The starting design is a nanobody (VHH) directed at a bacterial DUF374 domain-containing protein.

Target sequence: MLKKISRKLALYLLPFIGSVLIKILYKTNKKVFHAPQELSDENFIMACWHGELLMIPYAYLKYRKTPHVKLIISDHFDGTLIAKTLSYFGFGTIRGSSRRNAARALLQAIKALKEGCDLGITPDGPKGPRHEVADGIIVMAQKADVKITLVEIKPSSFWQLNSWDKFVIPKPFGTITYYISDLIDIGGLELEEARTLIKEGLLKHEQ

Starting nanobody sequence: QVQLQESGGGLVQAGGSLRLSCAASGNIKSINAMGWYRQAPGKEREFVAAIRRRGITSYADSVKGRFTISRDNAKNTVYLQMNSLKPEDTAVYYCASSGQRYWGQGTQVTVSS

Backbone model:
Amino acid sequence: MLKKISRKLALYLLPFIGSVLIKILYKTNKKVFHAPQELSDENFIMACWHGELLMIPYAYLKYRKTPHVKLIISDHFDGTLIAKTLSYFGFGTIRGSSRRNAARALLQAIKALKEGCDLGITPDGPKGPRHEVADGIIVMAQKADVKITLVEIKPSSFWQLNSWDKFVIPKPFGTITYYISDLIDIGGLELEEARTLIKEGLLKHEQ
Amino acid sequence: QVQLQESGGGLVQAGGSLRLSCAASGNIKSINAMGWYRQAPGKEREFVAAIRRRGITSYADSVKGRFTISRDNAKNTVYLQMNSLKPEDTAVYYCASSGQRYWGQGTQVTVSS
């Protein structure tokens, strides 16, 4: 009973608070973009490391004012909180984190991409290891014939959690630097070649 | 900017066929996915079929096996061949591209019983 009541309150309050905090952190930081002036209108996969995820909505919204994007999110309670938070930015979700649900999530992602939806993914998530590129992003891009943009988000001042992903929270009144690549076609690459290209691209500005 | 123009709609008896066309012009190199959506009166717009530049297709379950989407890249045109039409296929059919950011004006398809 107490756990169910706490979860209801969390589902109601935390996503709204989270969305407000993300907006405040964005507004209070100066922004610097090392990014193409525009991306092609074709649909794409937007990738960033799990530890840099907090400020990703604004990387997407730079190029797509009317969002048509889904993120792959755990089907557990914490994933429901994230999904509701992202809905305030116009983002949809594809749910799945177990081995069985991961296969379903992959197929749903491929279908969404084929139909022209954008997709957000963390190549090292949801469980790591940190900065390792799982096969999923490569399979999705190749099966759906979709290009990838690689995003790094580097705040000048931040809190960093002691977690597997070393999750970064920008402090207010600093500078957030976005590095956003042009669209990359991996359609003809071997698995390990694609993995290396994505990993090196996502670590390009790592200190 | 991308401009989309549908054609080929009309009235047909149940069991009949129609072929819809959608011609794209403007910044056509930005178009990777093109597709068809439909909206019946009083209903939400729904996905019908999509095709990508390299020929990969997807279909709604309700039309799979009856509808075929194809693409002529030289003409920048996408076609929807609709066979075995049913009264429930009656709708305005819209061409769309680039993740539904560009839409045609729509073409009426009416299937009489």
């Amino acid at each position: 009973m107490l756990k169910k009541i706490s979860r209801k309150l969390a589902l109601y309050l935390l996503p709204f608070i989270g969305s407000v905090l993300i907006k405040i952190l964005y507004k209070t930081n100066k922004k610097v973009f090392h990014a193409p002036q525009e991306l092609s209108d074709e649909n794409f996969i937007m990738a960033c490391w799990h530890g840099e995820l907090l400020m990703i909505p604004y990387a997407y919204l730079k190029y797509r004012k009317t969002p048509h994007v889904k993120l792959i999110i755990s089907d557990h309670f914490d994933g429901t909180l994230i999904a509701k938070t992202l809905s305030y930015f116009g983002f949809g979700t594809i749910r799945g984190s177990s081995r069985r649900n991961a296969a379903r999530a992959l197929l749903q992602a491929i279908k969404a991409l084929k139909e022209g939806c954008d997709l957000g993914i963390t190549p090292d998530g949801p469980k790591g290891p940190r900065h390792e590129v799982a096969d999923g992003i490569i399979v999705m891009a190749q099966k759906a014939d979709v290009k990838i943009t690689l995003v790094e988000i580097k705040p000048s001042s931040f809190w960093q959690l002691n977690s597997w992903d070393k999750f970064v929270i920008p402090k207010p009144f600093g500078t957030i630097t976005y590095y956003i690549s042009d669209l990359i076609d991996i359609g003809g690459l071997e698995l390990e070649e694609a993995r290396t290209l994505i990993k090196e691209g996502l670590l390009k500005h790592e200190q | 900017q991308v401009q989309l123009q549908e054609s080929g709609g009309g009235l047909v008896q149940a069991g009949g066929s129609l072929r819809l066309s959608c011609a794209a012009s403007g910044n056509i190199k930005s178009i990777n996915a093109m597709g068809w959506y439909r909206q019946a009166p009083g209903k939400e717009r729904e996905f019908v079929a999509a095709i990508r530049r390299r020929g990969i297709t997807s279909y709604a379950d309700s039309v799979k096996g009856r509808f075929t989407i194809s693409r002529d890249n030289a003409k920048n045109t996408v076609y929807l061949q609709m066979n075995s039409l049913k009264p429930e296929d009656t709708a305005v059919y819209y061409c769309a591209s680039s993740g539904q950011r560009y839409w045609g004006q729509g073409t009426q398809v009416t299937v009489s019983s």

All structures and outcomes here are computed predictions, untested by experiment. Residues are numbered sequentially along each chain, not by an antibody scheme.

The binder's CDR1 and CDR3 meet an acidic target loop at D41 and E42, and CDR3 also reaches the target's R64, H68 and D118. CDR2 lies across the target's helical K114 and E115 and the loop residue D145, while the binder's framework F47 rests on E115. Each round edits the best design so far, called the reference.

## Round 1: Y102R

The binder's Y102, in CDR3, lies against the target's D41 and hydrogen-bonds to it. In the prediction, Y102R appears to impair binding, and the edit is dropped. The variant cannot be placed reliably, so it is unclear why a positive charge does not help beside this aspartate.

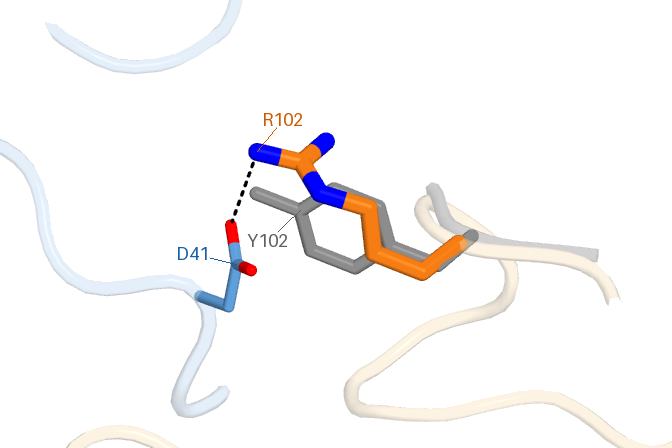
Y102R beside the target's D41, with the old side chain gray, the new one orange and target residues blue. The close-ups each come from a single predicted structure, whose polar contacts are dashed; some don't hold up in repeat predictions, and the text doesn't count them.

## Round 2: S30N and G99L

The binder's S30, in CDR1, touches the target's D41 and forms a backbone hydrogen bond with E42; G99, in CDR3, bonds similarly with the target's G116. Under S30N and G99L, predicted affinity hardly moves, and the reference stays.

N30 only grazes E42, while L99 rests against the target's E115 and G116. The binder's N32 and A33 gain hydrogen bonds, but its S58 and S98 lose theirs, so gains and losses may cancel.

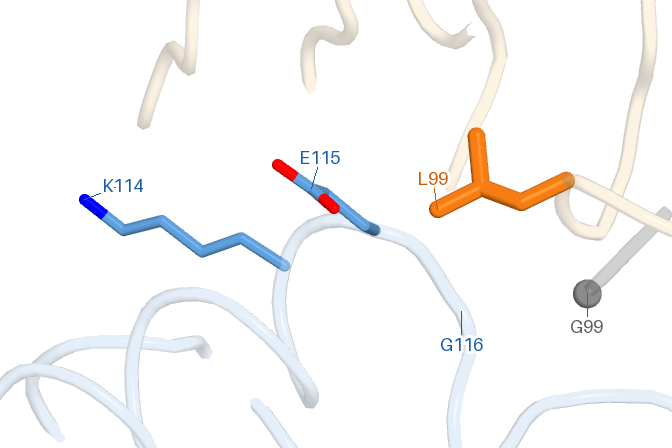
G99L near the target's K114, E115 and G116, with the old binder laid onto the new pose.

## Round 3: R54K

The binder's R54, in CDR2, forms salt bridges with the target's D145 and D185. The R54K mutant looks like a step backward in the model and is not kept. Its pose is uncertain. Lysine retains the charge but may be less able to span both aspartates in this arrangement.

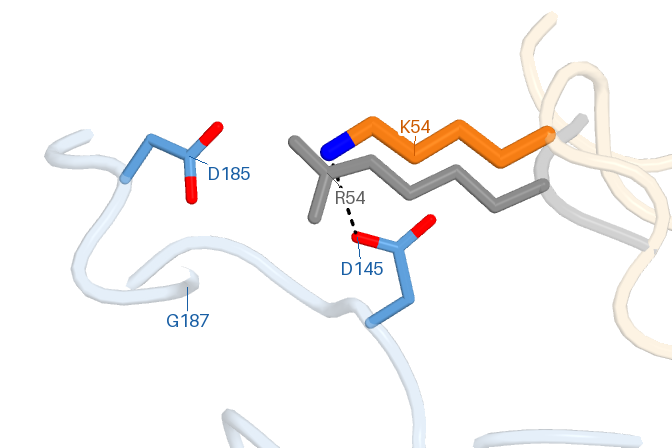
R54K with the target's D145, D185 and G187.

## Round 4: R52H

The binder's R52, in CDR2, touches the target's K114 and hydrogen-bonds to N43 and the backbone of L113, A144 and D145. If the binder takes on R52H, its engagement is predicted to be severely impaired, so arginine stays. No dependable pose emerges, but the shorter, mostly neutral histidine probably cannot supply arginine's spread of hydrogen-bond donors.

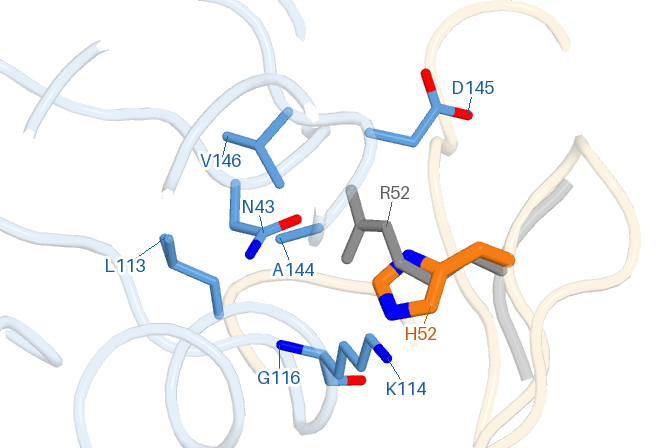
R52H among the target's N43, L113, K114, A144 and D145.

## Round 5: Q100L

The binder's Q100, in CDR3, sits against the target's H68 and hydrogen-bonds to it. In silico, the Q100L variant's affinity declines relative to the reference, which stands. The placement is unresolved, though leucine's lack of a polar tip is a plausible cause.

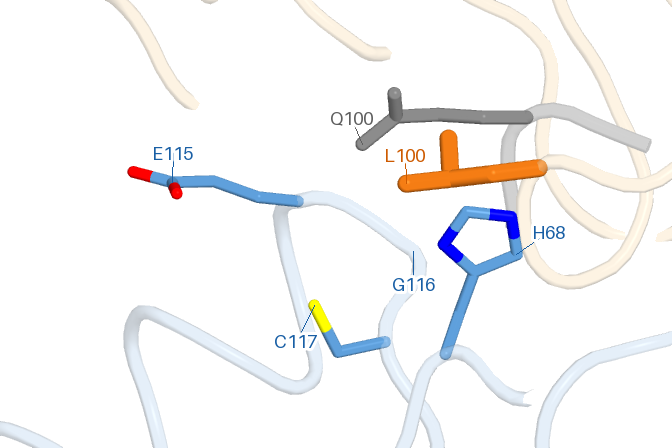
Q100L near the target's H68, E115 and G116.

## Round 6: R54F

R54F puts an aromatic ring in place of the binder arginine that pairs with the target's D145 and D185. It yields a binder predicted to grip far less firmly than the reference, and is discarded. The pose is again unreliable. Losing the charge beside acidic residues would explain a larger penalty than lysine's.

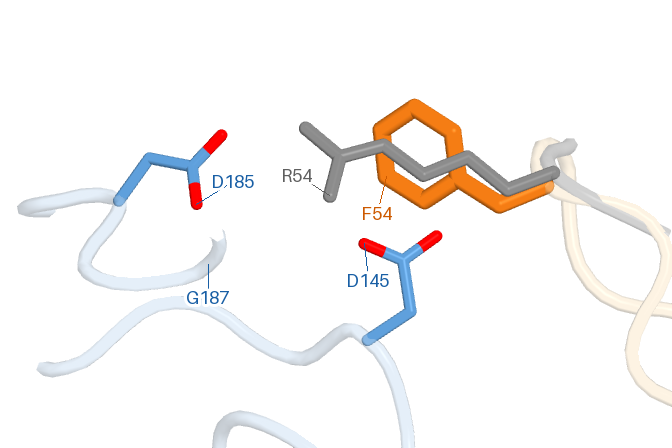
R54F near the target's D145, D185 and G187, with the variant laid onto the earlier design's pose.

## Round 7: Q100N

Q100N shortens the binder side chain that bonds to the target's H68, while keeping its amide. It appears to impair modelled binding, and glutamine remains. Without a trustworthy pose the reason is tentative, but together with Q100L the result suggests that both reach and polarity matter.

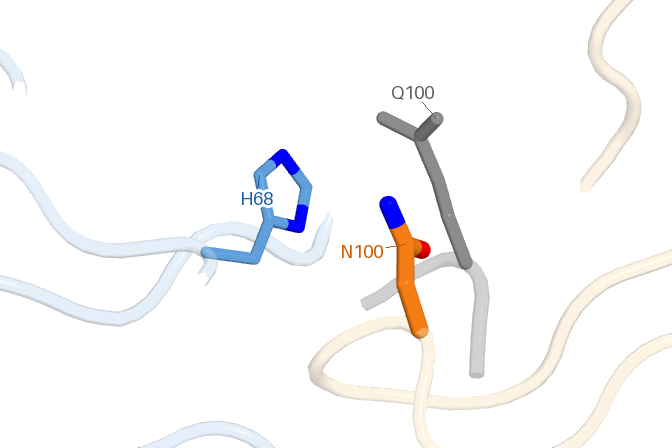
Q100N beside the target's H68.

## Round 8: R52I and S98T

The binder's R52 bonds to the target's N43 and the backbone around L113 and D145; S98, in CDR3, touches the target's D41 and bonds to its backbone. Under R52I and S98T, predicted affinity falls sharply, and neither is kept.

The model finds no convincing placement. Isoleucine cannot make arginine's hydrogen bonds, and threonine's extra methyl may crowd D41, but the effects cannot be separated.

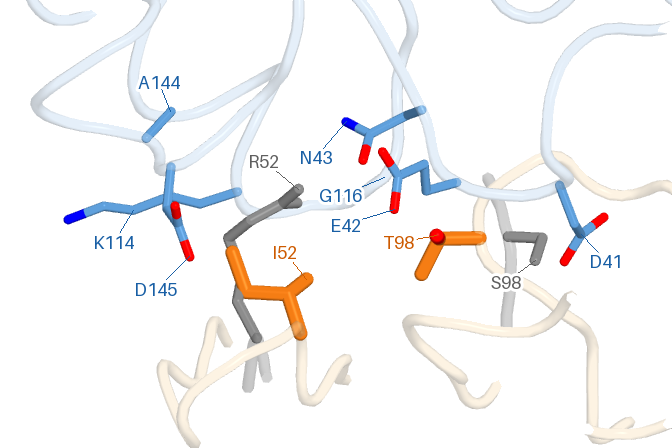
R52I and S98T with target residues including D41, E42, N43, K114 and D145.

## Round 9: S98G and Y102R

The binder's S98 and Y102 both touch and hydrogen-bond to the target's D41. The S98G and Y102R mutant looks like a large improvement in the model and becomes the reference.

R102 forms a salt bridge with D41, while G98 only brushes the target's D41, E42 and N43. The backbones of binder N32 and A33 now bond to E42, and framework Y37 bonds to the backbone of the target's E115. The binder's S30 loses its hold on the acidic loop, and S58 its bond to E115.

Y102R alone was unfavorable, so S98G makes the difference in its presence. Removing the serine side chain may let the loop settle where arginine can pair with it. S98G is not tested alone.

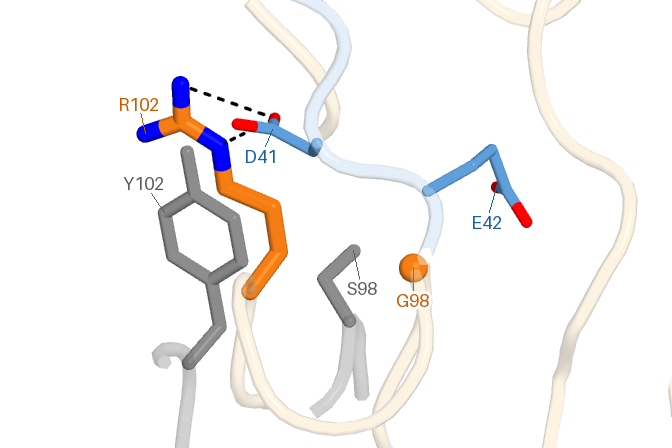
S98G and Y102R beside the target's D41 and E42.

## Round 10: A33L

The binder's A33, in CDR1, bonds through its backbone to the target's E42. With A33L, engagement is predicted to be enhanced, and this variant becomes the reference.

L33 keeps the backbone bond. The binder's N32 gains a hydrogen bond to the target's D145, while R54 loses its salt bridge with D185. Leucine adds no clear contact itself, so any benefit may come indirectly, from how it seats CDR1.

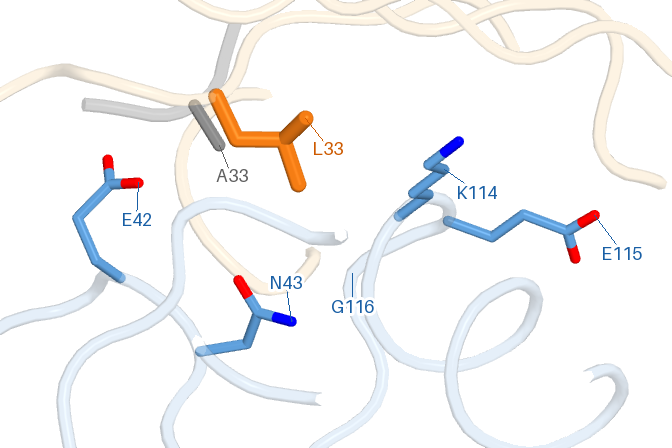
A33L near the target's E42, N43, K114, E115 and G116.

## Round 11: G98A

The binder's G98 lies in light contact with the target's D41, E42 and N43. In silico, the G98A variant's affinity declines steeply relative to the reference, and glycine stays.

A98 presses against D41, the backbone bonds from binder N32 and L33 to E42 disappear, and N32 loses its bond to the target's D145. Even a methyl group seems enough to hold the acidic loop away from CDR1, consistent with round 9.

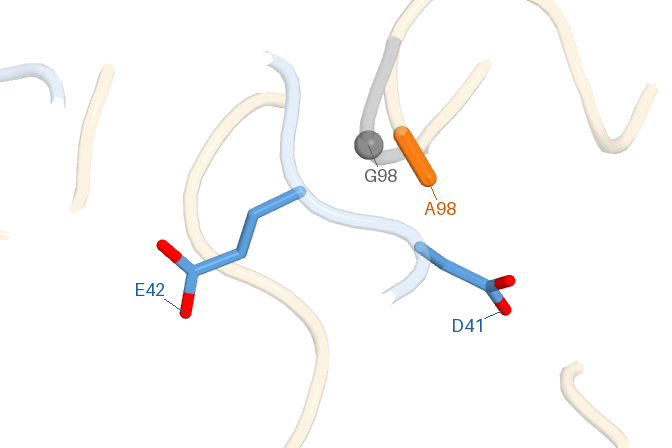
G98A beside the target's D41 and E42.

## Round 12: S58T and R101Y

The binder's S58, in CDR2, touches the target's K114. R101, in CDR3, touches the target's D41 and similarly charged R64, and bonds to the backbone of T66. S58T with R101Y yields a binder predicted to grip less firmly than the reference, and both are dropped.

T58 still meets K114, and Y101 hydrogen-bonds to the target's Y60, D118 and H68 backbone. CDR3 gains backbone bonds, but the binder's R52 loses N43, I56 loses K114 and G99 loses D41. These losses may outweigh the gains, though neither edit can be singled out.

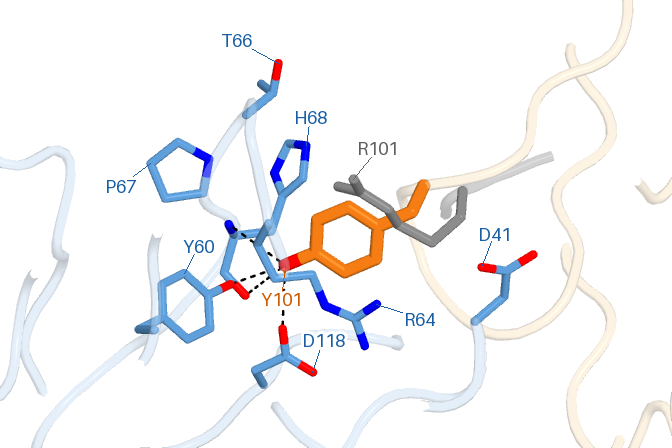
R101Y among the target's D41, Y60, R64, T66, H68 and D118.

## Round 13: N32K and R101N

The binder's N32, in CDR1, bonds to the target's E42 and D145, while R101 lies between the target's D41 and R64. Together, N32K and R101N appear to impair predicted binding, and the reference is unchanged.

K32 forms a salt bridge with D145, and N101 hydrogen-bonds to R64 and the D41 backbone. The binder's G99 loses its backbone bond to D41, but the otherwise favorable-looking contacts do not clearly explain the decline.

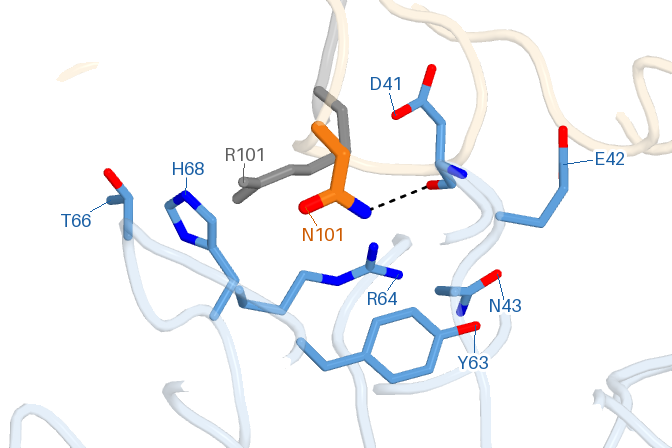
R101N near the target's D41, R64, T66 and H68.

## Round 14: Q100S and R101W

The binder's Q100 bonds to the target's H68, and R101 contacts the target's D41, R64 and T66. Under Q100S and R101W, computed affinity moves downward, and neither is carried forward.

W101 lies against D41, R64 and H68, whereas S100 makes only glancing contact and loses the H68 bond. That loss fits the earlier results at position 100, although tryptophan may also contribute.

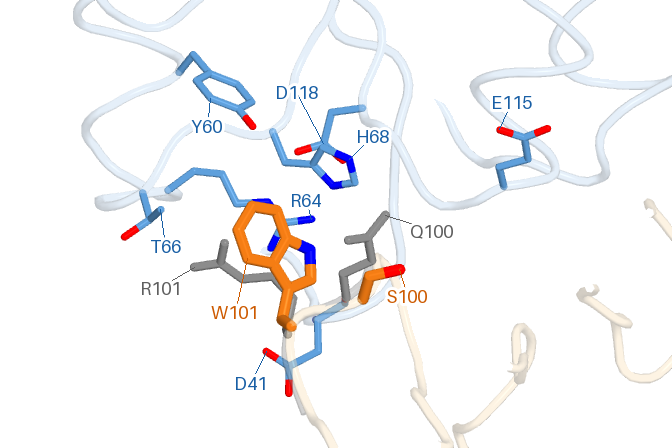
R101W and Q100S with target residues including D41, R64, H68 and D118.

## Round 15: R54K

In the current reference, the binder's R54 rests against the target's D145 without a salt bridge. The R54K mutant looks like an improvement in the model and becomes the reference.

K54 keeps the contact and forms a salt bridge with D145. The same edit was unfavorable in round 3, when arginine also reached the target's D185. With that pairing already gone, lysine probably gives up little and suits D145 better.

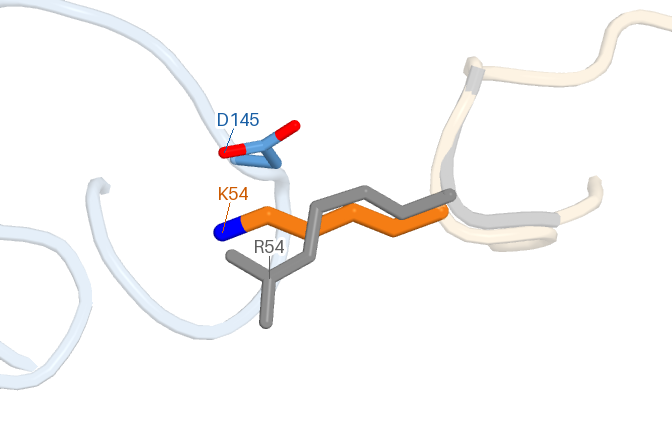
R54K beside the target's D145.

## Round 16: R52E

The binder's R52 still bonds to the target's N43 and the backbone of L113, A144 and D145. If the binder takes on R52E, its engagement is expected to be greatly impaired, so the edit is rejected. No reliable pose results. Glutamate likely fares poorly because it offers acceptors and a negative charge where backbone carbonyls need donors.

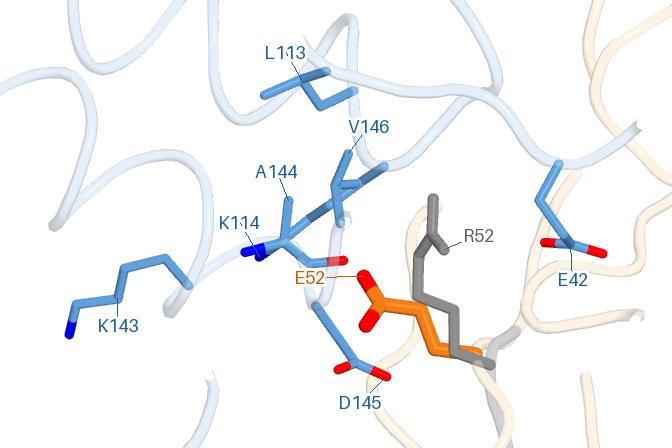
R52E near the target's E42, L113, K114, A144 and D145, with the variant laid onto the earlier design's pose.

## What the predictions favor

The best design comes from round 15 and carries A33L, R54K, S98G and Y102R. Its interface is modelled with confidence, and it is predicted to bind far better than the start.

Final nanobody sequence: QVQLQESGGGLVQAGGSLRLSCAASGNIKSINLMGWYRQAPGKEREFVAAIRRKGITSYADSVKGRFTISRDNAKNTVYLQMNSLKPEDTAVYYCASGGQRRWGQGTQVTVSS

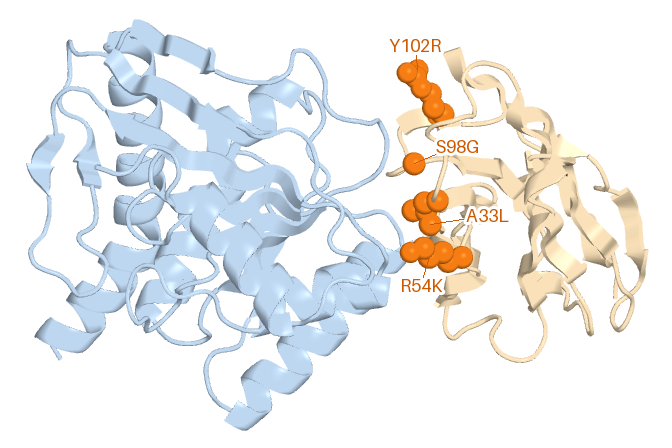
The final complex, with the target pale blue, the binder pale orange and side chains that differ from the start as orange spheres.

The predictions favor a binder that meets this target's acidic loops with positive charges and close backbone contact. Arginine at binder position 52 donates hydrogen bonds to the target's N43 and nearby backbone, and every variant replacing it fares far worse. Position 54 needs a positive charge for the target's D145: lysine in the final setting, arginine while D185 is also engaged.

At the target's D41 and E42, the model prefers glycine at binder position 98 together with arginine at 102, and leucine at 33, with the backbone of residues 32 and 33 bonding to E42. Glutamine at 100 has the length and polarity for the target's H68. Arginine at 101, which pairs with the target's D118 in the final design, is worth retaining despite the nearby R64, though it was only replaced alongside other edits.

The changes to avoid are added bulk at 98, neutral or acidic residues at 52, an uncharged ring at 54, and shorter or nonpolar side chains at 100. Charged substitutions at 54 and 102 are best judged in context, since their predicted effects reverse as the rest of the interface changes.